User: The target, a leucine-rich repeat sequence from a Planctomycetaceae bacterium, is: MVGCGGGSSPPSGGTVPTTEGSQAKADESPAQTAAAVAALVEFGAKIKRNEQGEVVEVVFNFNDITDTGLLHLKGLTKLQRLKLGGTKITDAGIADLKKSLPNCRFQ

The starting antibody Fv is: VH: QVQLQESGPGLVQPSQSLSITCTVSGFPLTIPRDHWVRQSPGKGLEWLGVINISGNTLYNAAFISRLSISKDNSKSQVFFKMNSLQTNDTAIYFCVRSRASLGGLEYWGQGTLVTVSA VL: DVLMTQTPLSLPVSLGDQASISCRSSQTLQFDPGVNFLEWYLQKPGQSPKLLIYKASNRYSGVPDRFSGSGSGTDFTLKISRVEAADLGVYYCFQSLHDPYTFGGGTKLEIK

Predicted complex (target, then binder):
Amino acid sequence: MVGCGGGSSPPSGGTVPTTEGSQAKADESPAQTAAAVAALVEFGAKIKRNEQGEVVEVVFNFNDITDTGLLHLKGLTKLQRLKLGGTKITDAGIADLKKSLPNCRFQ
Amino acid sequence: QVQLQESGPGLVQPSQSLSITCTVSGFPLTIPRDHWVRQSPGKGLEWLGVINISGNTLYNAAFISRLSISKDNSKSQVFFKMNSLQTNDTAIYFCVRSRASLGGLEYWGQGTLVTVSA
Amino acid sequence: DVLMTQTPLSLPVSLGDQASISCRSSQTLQFDPGVNFLEWYLQKPGQSPKLLIYKASNRYSGVPDRFSGSGSGTDFTLKISRVEAADLGVYYCFQSLHDPYTFGGGTKLEIK
């Protein structure tokens, strides 16, 4: 939850912009990114980073990942590519993840 | 401590099938992957394939037409079957278990020698 | 398939010597800067291979610090700073990035 840009932020009902066609993006914290990466690596994921150290690609092998495991990806706001390799992930899980990562290419 | 034990036929005639059972004990509560590797005289070590906890497999393409890996998680067993054996399939066959997070070949069985001769 | 070429094929040493073993791959094993899917194994006579080094430079649990791995991309080296009798056997490199995973041909570390 907090990894989506300030779960420690003000209560609901704060000043959320209502600008059409844009959304507030929370940058991932180093600690939240590290925790998310550690969890993904436990599933056997391979992680690729850009020059700034941000996670830009995640590759899963052999489809052990579940919809619950995908929750770790939501805070990786710089993620550009996700390779799932014929997983047991549901269409709903993919659709939900696309809402959180609209710029990510799913393969 | 982690122990892997292969159980196989020893001697197989050409064109017949090979079945090996790997029994695993002592592996920590981590996400496992189970590999099969063989070692033949003169060829060295060859990776054959892998099965994950969900039962999904990846096979070395050179063997895919005749290789099947399966498992029974309730018995902590992994099964290897290879069809249409020839004399050049004579090798020591190893089962290998590792943590998915390691990505390597962590715990090896002692291996079982399979001799294919007419 | 990724070809893994080890040199030398045989490495005679005296106990206490420094030893260096090379592994070259026909394709890059670098997934990301500082992340190379290259491993080293030692097989002693009559035994199964034992993992020494994973991801090119990380010593596996229980491996003495006289073993070190280095390299990146297509060129990798295993060094042993002071060879002991327990280190004799055949060393293999292995890549786990490209399907199928492949081993090198081995390097036999033996007494002169």
């Amino acid at each position: 939850m907090v990894g989506c840009g300030g779960g420690s932020s003000p209560p609901s009902g704060g000043t959320v912009p209502t600008t059409e066609g844009s959304q507030a993006k929370a940058d991932e914290s180093p600690a939240q990114t590290a925790a998310a990466v550690a969890a993904l690596v436990e599933f056997g994921a391979k992680i690729k980073r850009n020059e700034q150290g941000e996670v830009v690609e995640v590759v899963f092998n052999f489809n052990d990942i579940t919809d619950t495991g995908l929750l770790h990806l939501k805070g990786l706001t710089k993620l550009q590519r996700l390779k799932l390799g014929g997983t047991k992930i549901t269409d709903a899980g993919i659709a939900d993840l696309k809402k959180s990562l609209p710029n990510c290419r799913f393969q | 401590q982690v122990q892997l034990q292969e159980s196989g036929p020893g001697l197989v005639q050409p064109s017949q099938s090979l079945s090996i059972t790997c029994t695993v004990s002592g592996f920590p509560l981590t996400i496992p992957r189970d590999h099969w590797v063989r070692q033949s005289p003169g060829k060295g070590l060859e990776w054959l394939g892998v099965i994950n906890i969900s039962g999904n497999t990846l096979y070395n393409a050179a063997f895919i037409s005749r290789l099947s890996i399966s498992k029974d998680n309730s018995k902590s067993q992994v099964f290897f079957k290879m069809n249409s054996l020839q004399t050049n399939d004579t090798a020591i066959y190893f089962c290998v278990r590792s943590r998915a997070s390691l990505g390597g070949l962590e715990y090896w069985g002692q291996g079982t020698l399979v001799t294919v001769s007419a | 398939d990724v070809l893994m070429t080890q040199t030398p094929l045989s490495l005679p040493v005296s106990l206490g010597d420094q030893a260096s073993i090379s592994c070259r791959s026909s394709q890059t094993l670098q997934f990301d800067p500082g992340v190379n899917f290259l491993e080293w194994y030692l097989q002693k006579p009559g035994q199964s291979p034992k993992l020494l080094i994973y991801k090119a430079s990380n010593r596996y649990s229980g491996v003495p610090d006289r073993f070190s791995g280095s390299g990146s991309g297509t060129d990798f080296t295993l060094k042993i700073s002071r060879v002991e009798a327990a280190d004799l056997g055949v060393y293999y490199c292995f890549q786990s990035l490209h399907d199928p995973y492949t081993f090198g041909g081995g390097t036999k570390l033996e007494i002169k």

Where do they meet?

Reply: VH covers the target's helical Val41, Glu42 and Phe43 and loop residues Phe62, Asp64 and Lys88. VL lies against strand residues Lys46 to Arg49 and Val59. Antibody residues are labelled VH or VL and numbered sequentially along each chain; unlabelled residues are the target's. All structures and binding outcomes here are computed, not measured.

User: What do VH p.Ile31Phe and p.Asn52Leu do in the first trial?

Reply: They bring a large predicted gain and form the new incumbent, the best design so far. VH Phe31 keeps Phe43 and trades Asp64 for Glu42. VH Leu52 packs against Phe62, Asn63 and Asp64. It cannot make asparagine's hydrogen bond to the Phe62 backbone, but VH Arg33 now supplies one. Better nonpolar packing may explain the gain, though neither mutation is isolated.

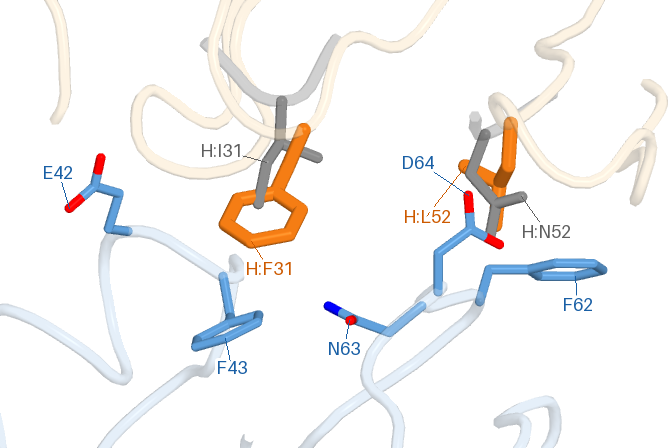
VH p.Asn52Leu and p.Ile31Phe beside Glu42, Phe43 and Phe62 to Asp64, with old side chains gray, new ones orange and target residues blue. The close-ups each come from a single predicted structure, whose polar contacts are dashed; the discussion ignores those that don't recur across predictions.

User: And VH p.Arg33Gly, p.Asn56Phe and p.Ser101Asp?

Reply: These are computed to be strongly unfavorable, with no reliable pose to inspect. Glycine removes the side chain bonded to Phe62, phenylalanine adds bulk beside it, and aspartate puts negative charge where serine met Val41 and Glu42. Any could contribute.

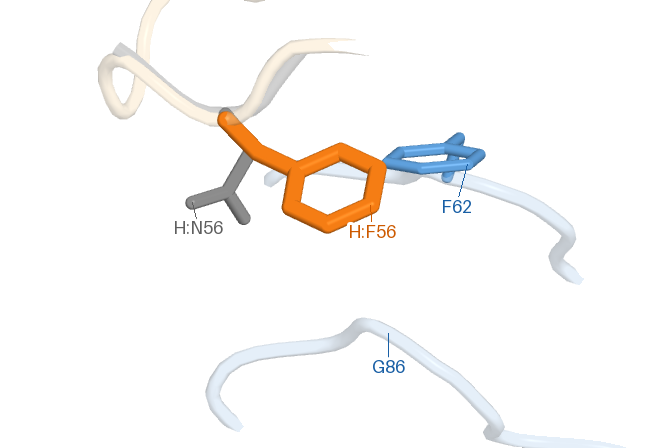
VH p.Asn56Phe, overlaid on the earlier pose, near Phe62 and Gly86.

User: How about VH p.Asn56Leu with VL p.Tyr101Pro?

Reply: The score is essentially unchanged, so the incumbent stays. VH Leu56 keeps the Phe62 contact and adds Lys88. Neither residue at VL 101 steadily touches the target.

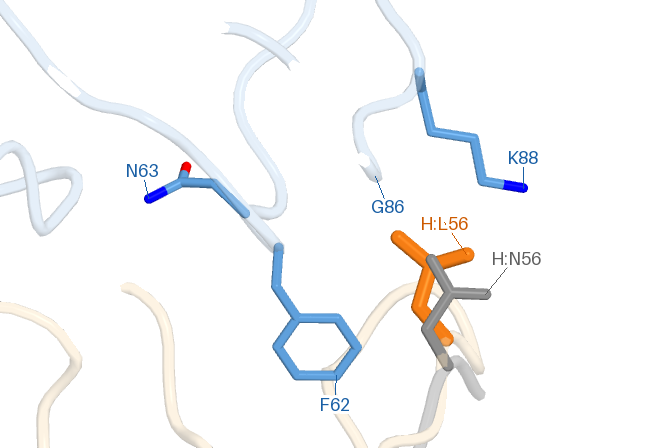
VH p.Asn56Leu with Phe62, Asn63, Gly86 and Lys88.

User: What of VH p.Phe31Tyr and p.Leu52Glu with VL p.Asp32Thr and p.Phe37Leu?

Reply: A large predicted loss follows, and the pose is uncertain. VH Glu52 would bring a carboxylate near Asp64, plausibly causing repulsion. The other mutations also disturb residues that contacted Glu42, Phe43, Lys46, Lys48 and Arg49, so the cause is unresolved.

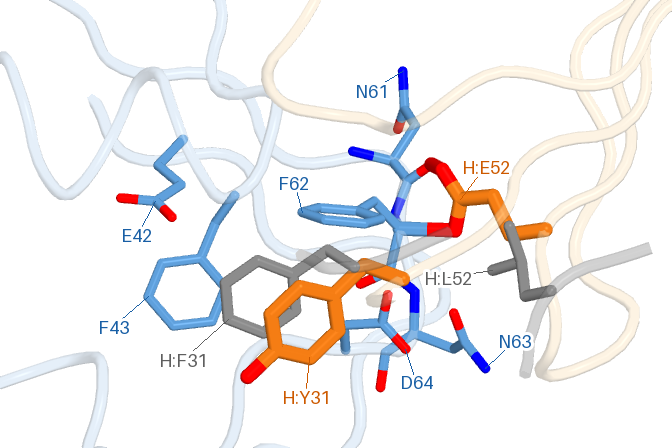
VH p.Leu52Glu and p.Phe31Tyr near Glu42, Phe43 and Asn61 to Asp64.

User: And VH p.Ile53Leu, p.Asn56Leu and p.Leu58Lys?

Reply: This variant is superior by the score and becomes the incumbent. VH 53 keeps its backbone hydrogen bond to Asp64. VH 56 moves from Phe62 to Lys88, whose long hydrocarbon stem can suit leucine, while VH Lys58 still packs against Phe62. No single mutation can take the credit.

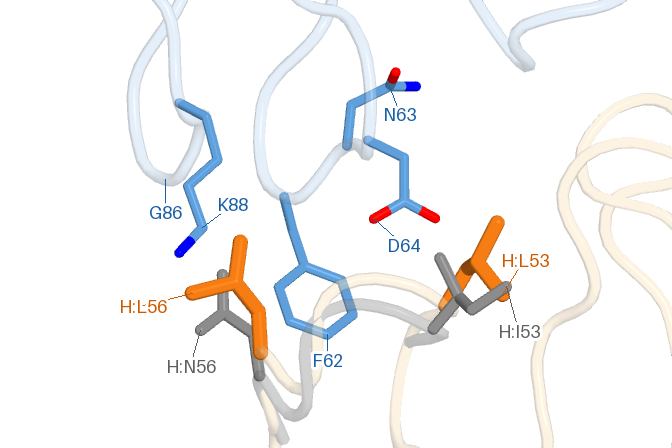
VH p.Asn56Leu and p.Ile53Leu with Phe62 to Asp64, Gly86 and Lys88.

User: How do VH p.Phe31Leu, p.Leu52Phe and p.Ser54Thr fare?

Reply: They are predicted to impair binding greatly. VH Leu31 keeps only Phe43, and VH Phe52 retains leucine's partners. VH Thr54 packs against Asp64 and Lys88 but loses both of serine's hydrogen bonds to Asp64. The bonds from VH Arg33 to Phe62 and VH Thr30 to Glu42 also vanish. Added bulk may disrupt the loop's hydrogen bonding.

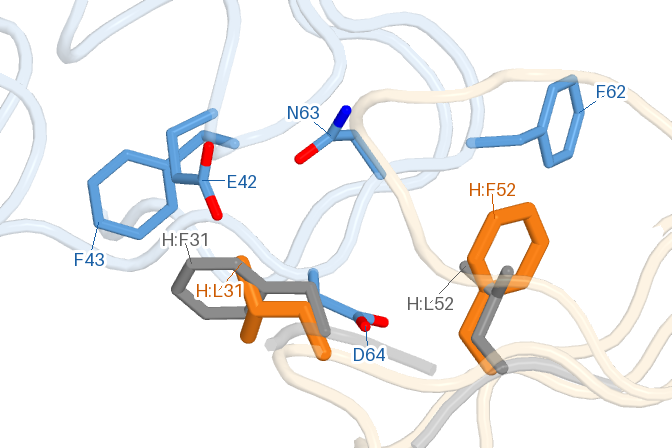
VH p.Leu52Phe and p.Phe31Leu beside Glu42, Phe43 and Phe62 to Asp64.

User: What about VH p.Thr57Ile with VL p.Asp32Gln and p.Phe37Ser?

Reply: The result is inferior by the score. VH 57 only grazes Phe62 either way. VL Gln32 bonds to the backbone of Ile47 and Lys48 instead of Arg49, and VL Ser37 loses the ring's contact with Lys46. Weaker packing along the strand is a plausible cause.

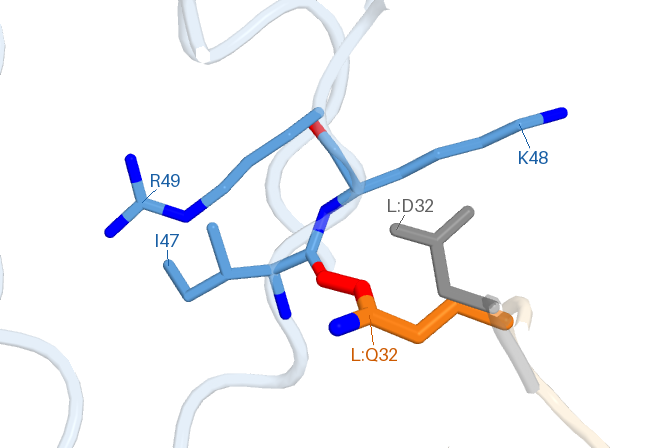
VL p.Asp32Gln beside Ile47, Lys48 and Arg49.

User: And VH p.Phe31Trp, p.Leu52Val and p.Leu53Met?

Reply: Together they give a predicted loss. VH Trp31 additionally reaches Asp64, and VH Met53 keeps the backbone bond. The shorter VH Val52 loses Phe62 and Asn63, and VH Val50 also leaves Phe62. That lost packing may outweigh a new salt bridge from VL Asp32 to Arg49.

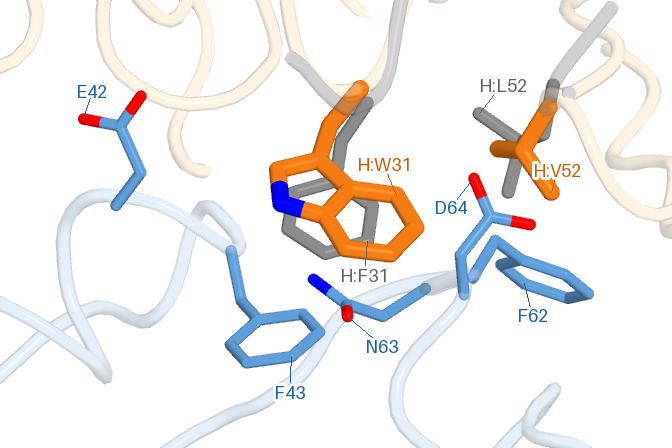
VH p.Phe31Trp and p.Leu52Val with Glu42, Phe43 and Phe62 to Asp64.

User: What happens with VH p.Leu53Arg and p.Thr57Asn?

Reply: Predicted binding stays level, and the incumbent remains. VH 53 bonds to Asp64 through its backbone, which may explain its tolerance of arginine. VH 57 still just brushes Phe62, and VH Thr30 loses its bond to Glu42.

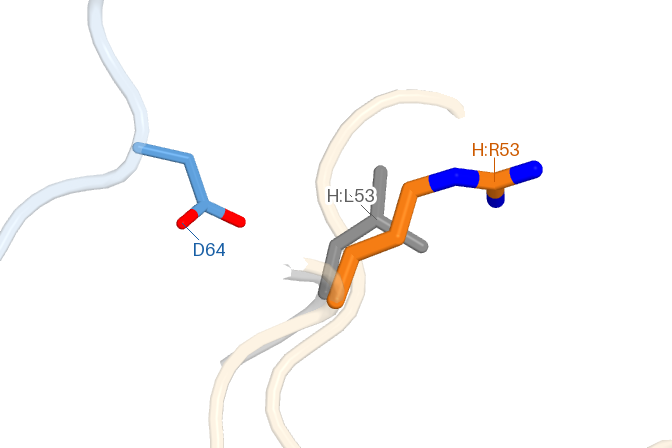
VH p.Leu53Arg beside Asp64.

User: And VH p.Phe31Ser, p.Leu53Lys and p.Ser101Thr with VL p.Phe31Gln?

Reply: That set is far inferior by the score. VH Lys53 keeps its backbone bond, but VH Ser31 scarcely reaches the helix and VH Thr101 loses Val41. VL Phe31 covered Lys46, Ile47, Lys48 and Val59, whereas glutamine only skims Lys46. VL Asp32 and VL Phe37 lose their original contacts too. Replacing both rings with polar groups probably costs substantial packing.

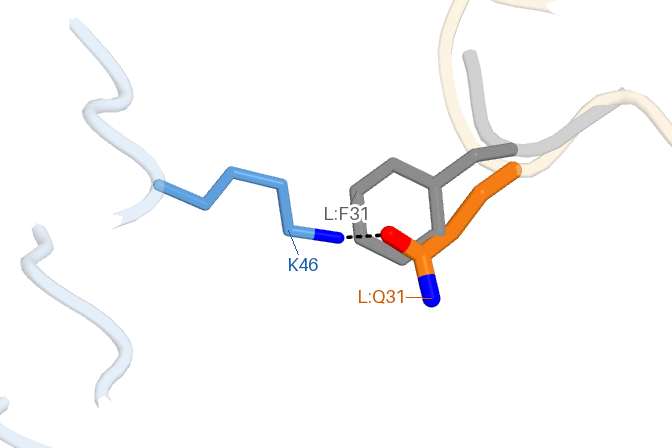
VL p.Phe31Gln near Lys46, with the old binder overlaid on the new pose.

User: What about VH p.Phe31Leu, p.Leu102Ile and p.Gly103Pro with VL p.Tyr101Pro?

Reply: These are predicted to improve binding and make the new incumbent. The contacts do not explain it: VH Leu31 keeps Phe43 but loses Glu42, VH Thr30 and VH Ser101 each lose a contact, and the other three mutated positions make no steady ones. The prolines might stiffen their loops, but that is conjecture.

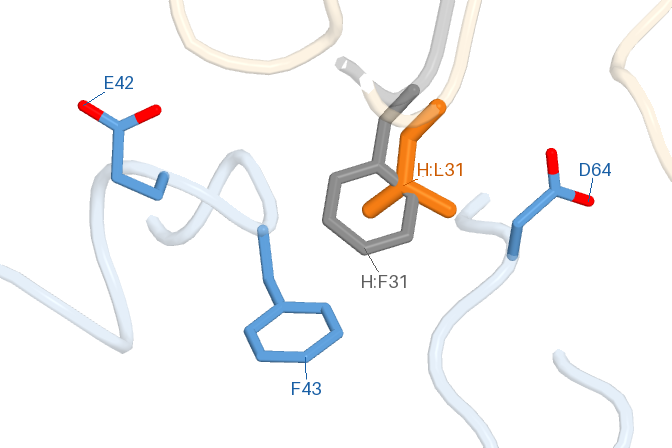
VH p.Phe31Leu with Glu42, Phe43 and Asp64.

User: And VH p.Ala100Gly with VL p.Asp32Ser, p.Phe37Asn and p.Leu97Arg?

Reply: The predicted loss is large. VH 100 remains marginal, while VH Ser101 leaves Glu42. VL Ser32 keeps Lys48 but loses the Arg49 backbone bond, and VL Asn37 hardly reaches Lys46. VL Arg97 sits near Lys48, so repulsion may compound the lost contacts.

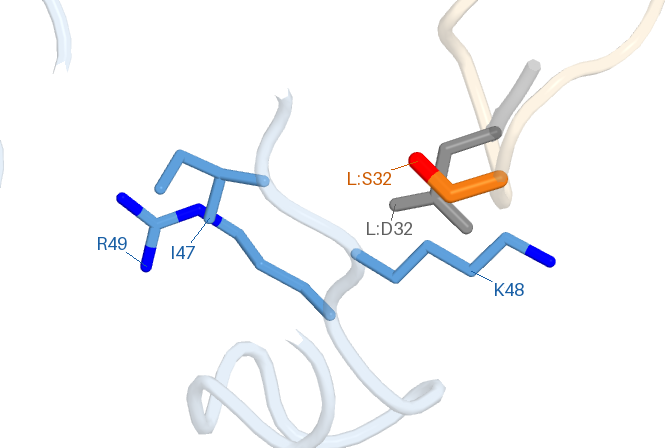
VL p.Asp32Ser beside Ile47, Lys48 and Arg49.

User: How do VH p.Ser101Gly and VL p.Phe37Leu compare?

Reply: They are computed to be very unfavorable. VH Gly101 replaces packing against Glu42 with a backbone-to-backbone hydrogen bond, and VL Leu37 still meets Lys46. The contacts hardly explain so large a drop; a looser loop or the missing ring might contribute.

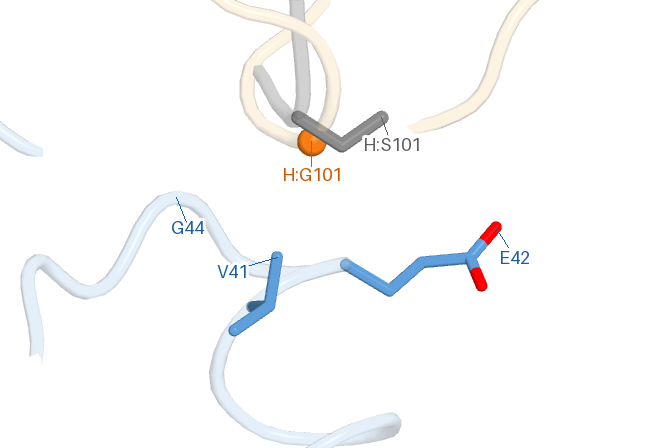
VH p.Ser101Gly with Val41, Glu42 and Gly44.

User: And VH p.Arg33Asp, p.Leu52Met and p.Ser54Asn with VL p.Phe31Glu?

Reply: They are predicted to impair binding severely, leaving no trustworthy pose. The VH mutations alter three residues holding Phe62 to Asp64, while the VL mutation puts a charge in place of the ring covering the strand. Both regions may suffer.

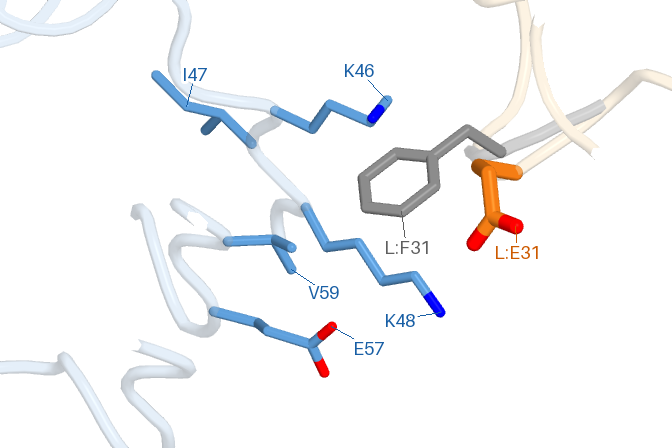
VL p.Phe31Glu, overlaid on the earlier pose, near Lys46 to Lys48, Glu57 and Val59.

User: What about VH p.Leu31Trp and p.Lys58Tyr?

Reply: This pair is computed to be unfavorable. VH Trp31 adds Asp64 to its Phe43 contact, and VH Tyr58 keeps Phe62. However, the pose shifts and VH Val50 loses Phe62, suggesting that the larger rings fit less well.

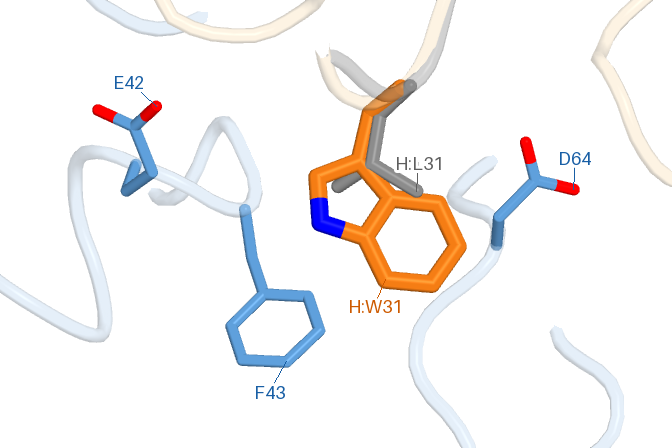
VH p.Leu31Trp near Glu42, Phe43 and Asp64, with the old binder overlaid on the new pose.

User: Which design is best overall?

Reply: The incumbent from the eleventh trial is far superior to the start by the score, with a confidently predicted interface. It carries VH p.Ile31Leu, p.Asn52Leu, p.Ile53Leu, p.Asn56Leu, p.Leu58Lys, p.Leu102Ile and p.Gly103Pro, plus VL p.Tyr101Pro.

Its sequence is: VH: QVQLQESGPGLVQPSQSLSITCTVSGFPLTLPRDHWVRQSPGKGLEWLGVILLSGLTKYNAAFISRLSISKDNSKSQVFFKMNSLQTNDTAIYFCVRSRASIPGLEYWGQGTLVTVSA VL: DVLMTQTPLSLPVSLGDQASISCRSSQTLQFDPGVNFLEWYLQKPGQSPKLLIYKASNRYSGVPDRFSGSGSGTDFTLKISRVEAADLGVYYCFQSLHDPPTFGGGTKLEIK

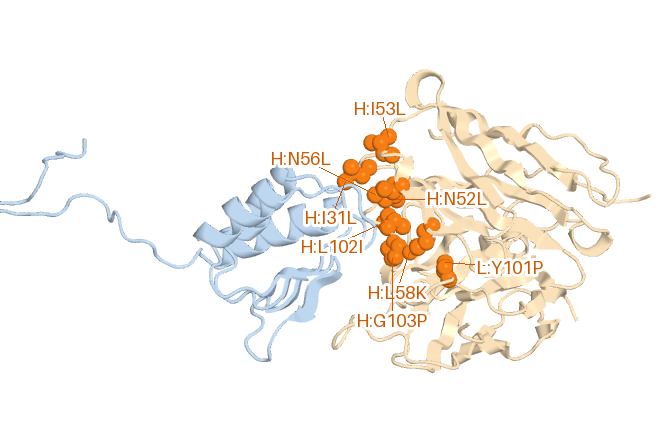
The final complex, with the target pale blue, the binder pale orange and side chains that differ from the start as orange spheres.

User: What does this target want from a binder?

Reply: The predictions favor nonpolar packing around Phe62 from VH Val50, VH Leu52 and the stem of VH Lys58, with VH Arg33 bonding to the Phe62 backbone and a small VH Ser54 bonding to Asp64. VH 53 works through its backbone and tolerates varied side chains. Leucine or phenylalanine at VH 31 suits Phe43, leucine at VH 56 suits Lys88, and serine at VH 101 suits Glu42. Along the strand, they favor aromatic VL Phe31 and VL Phe37, with VL Asp32 bonding to the Arg49 backbone.

They disfavor designs that remove those rings or hydrogen bonds, put tryptophan at VH 31, or place like charges near Glu42, Asp64 or Lys48. Because the mutations come in groups, each individual preference remains an inference.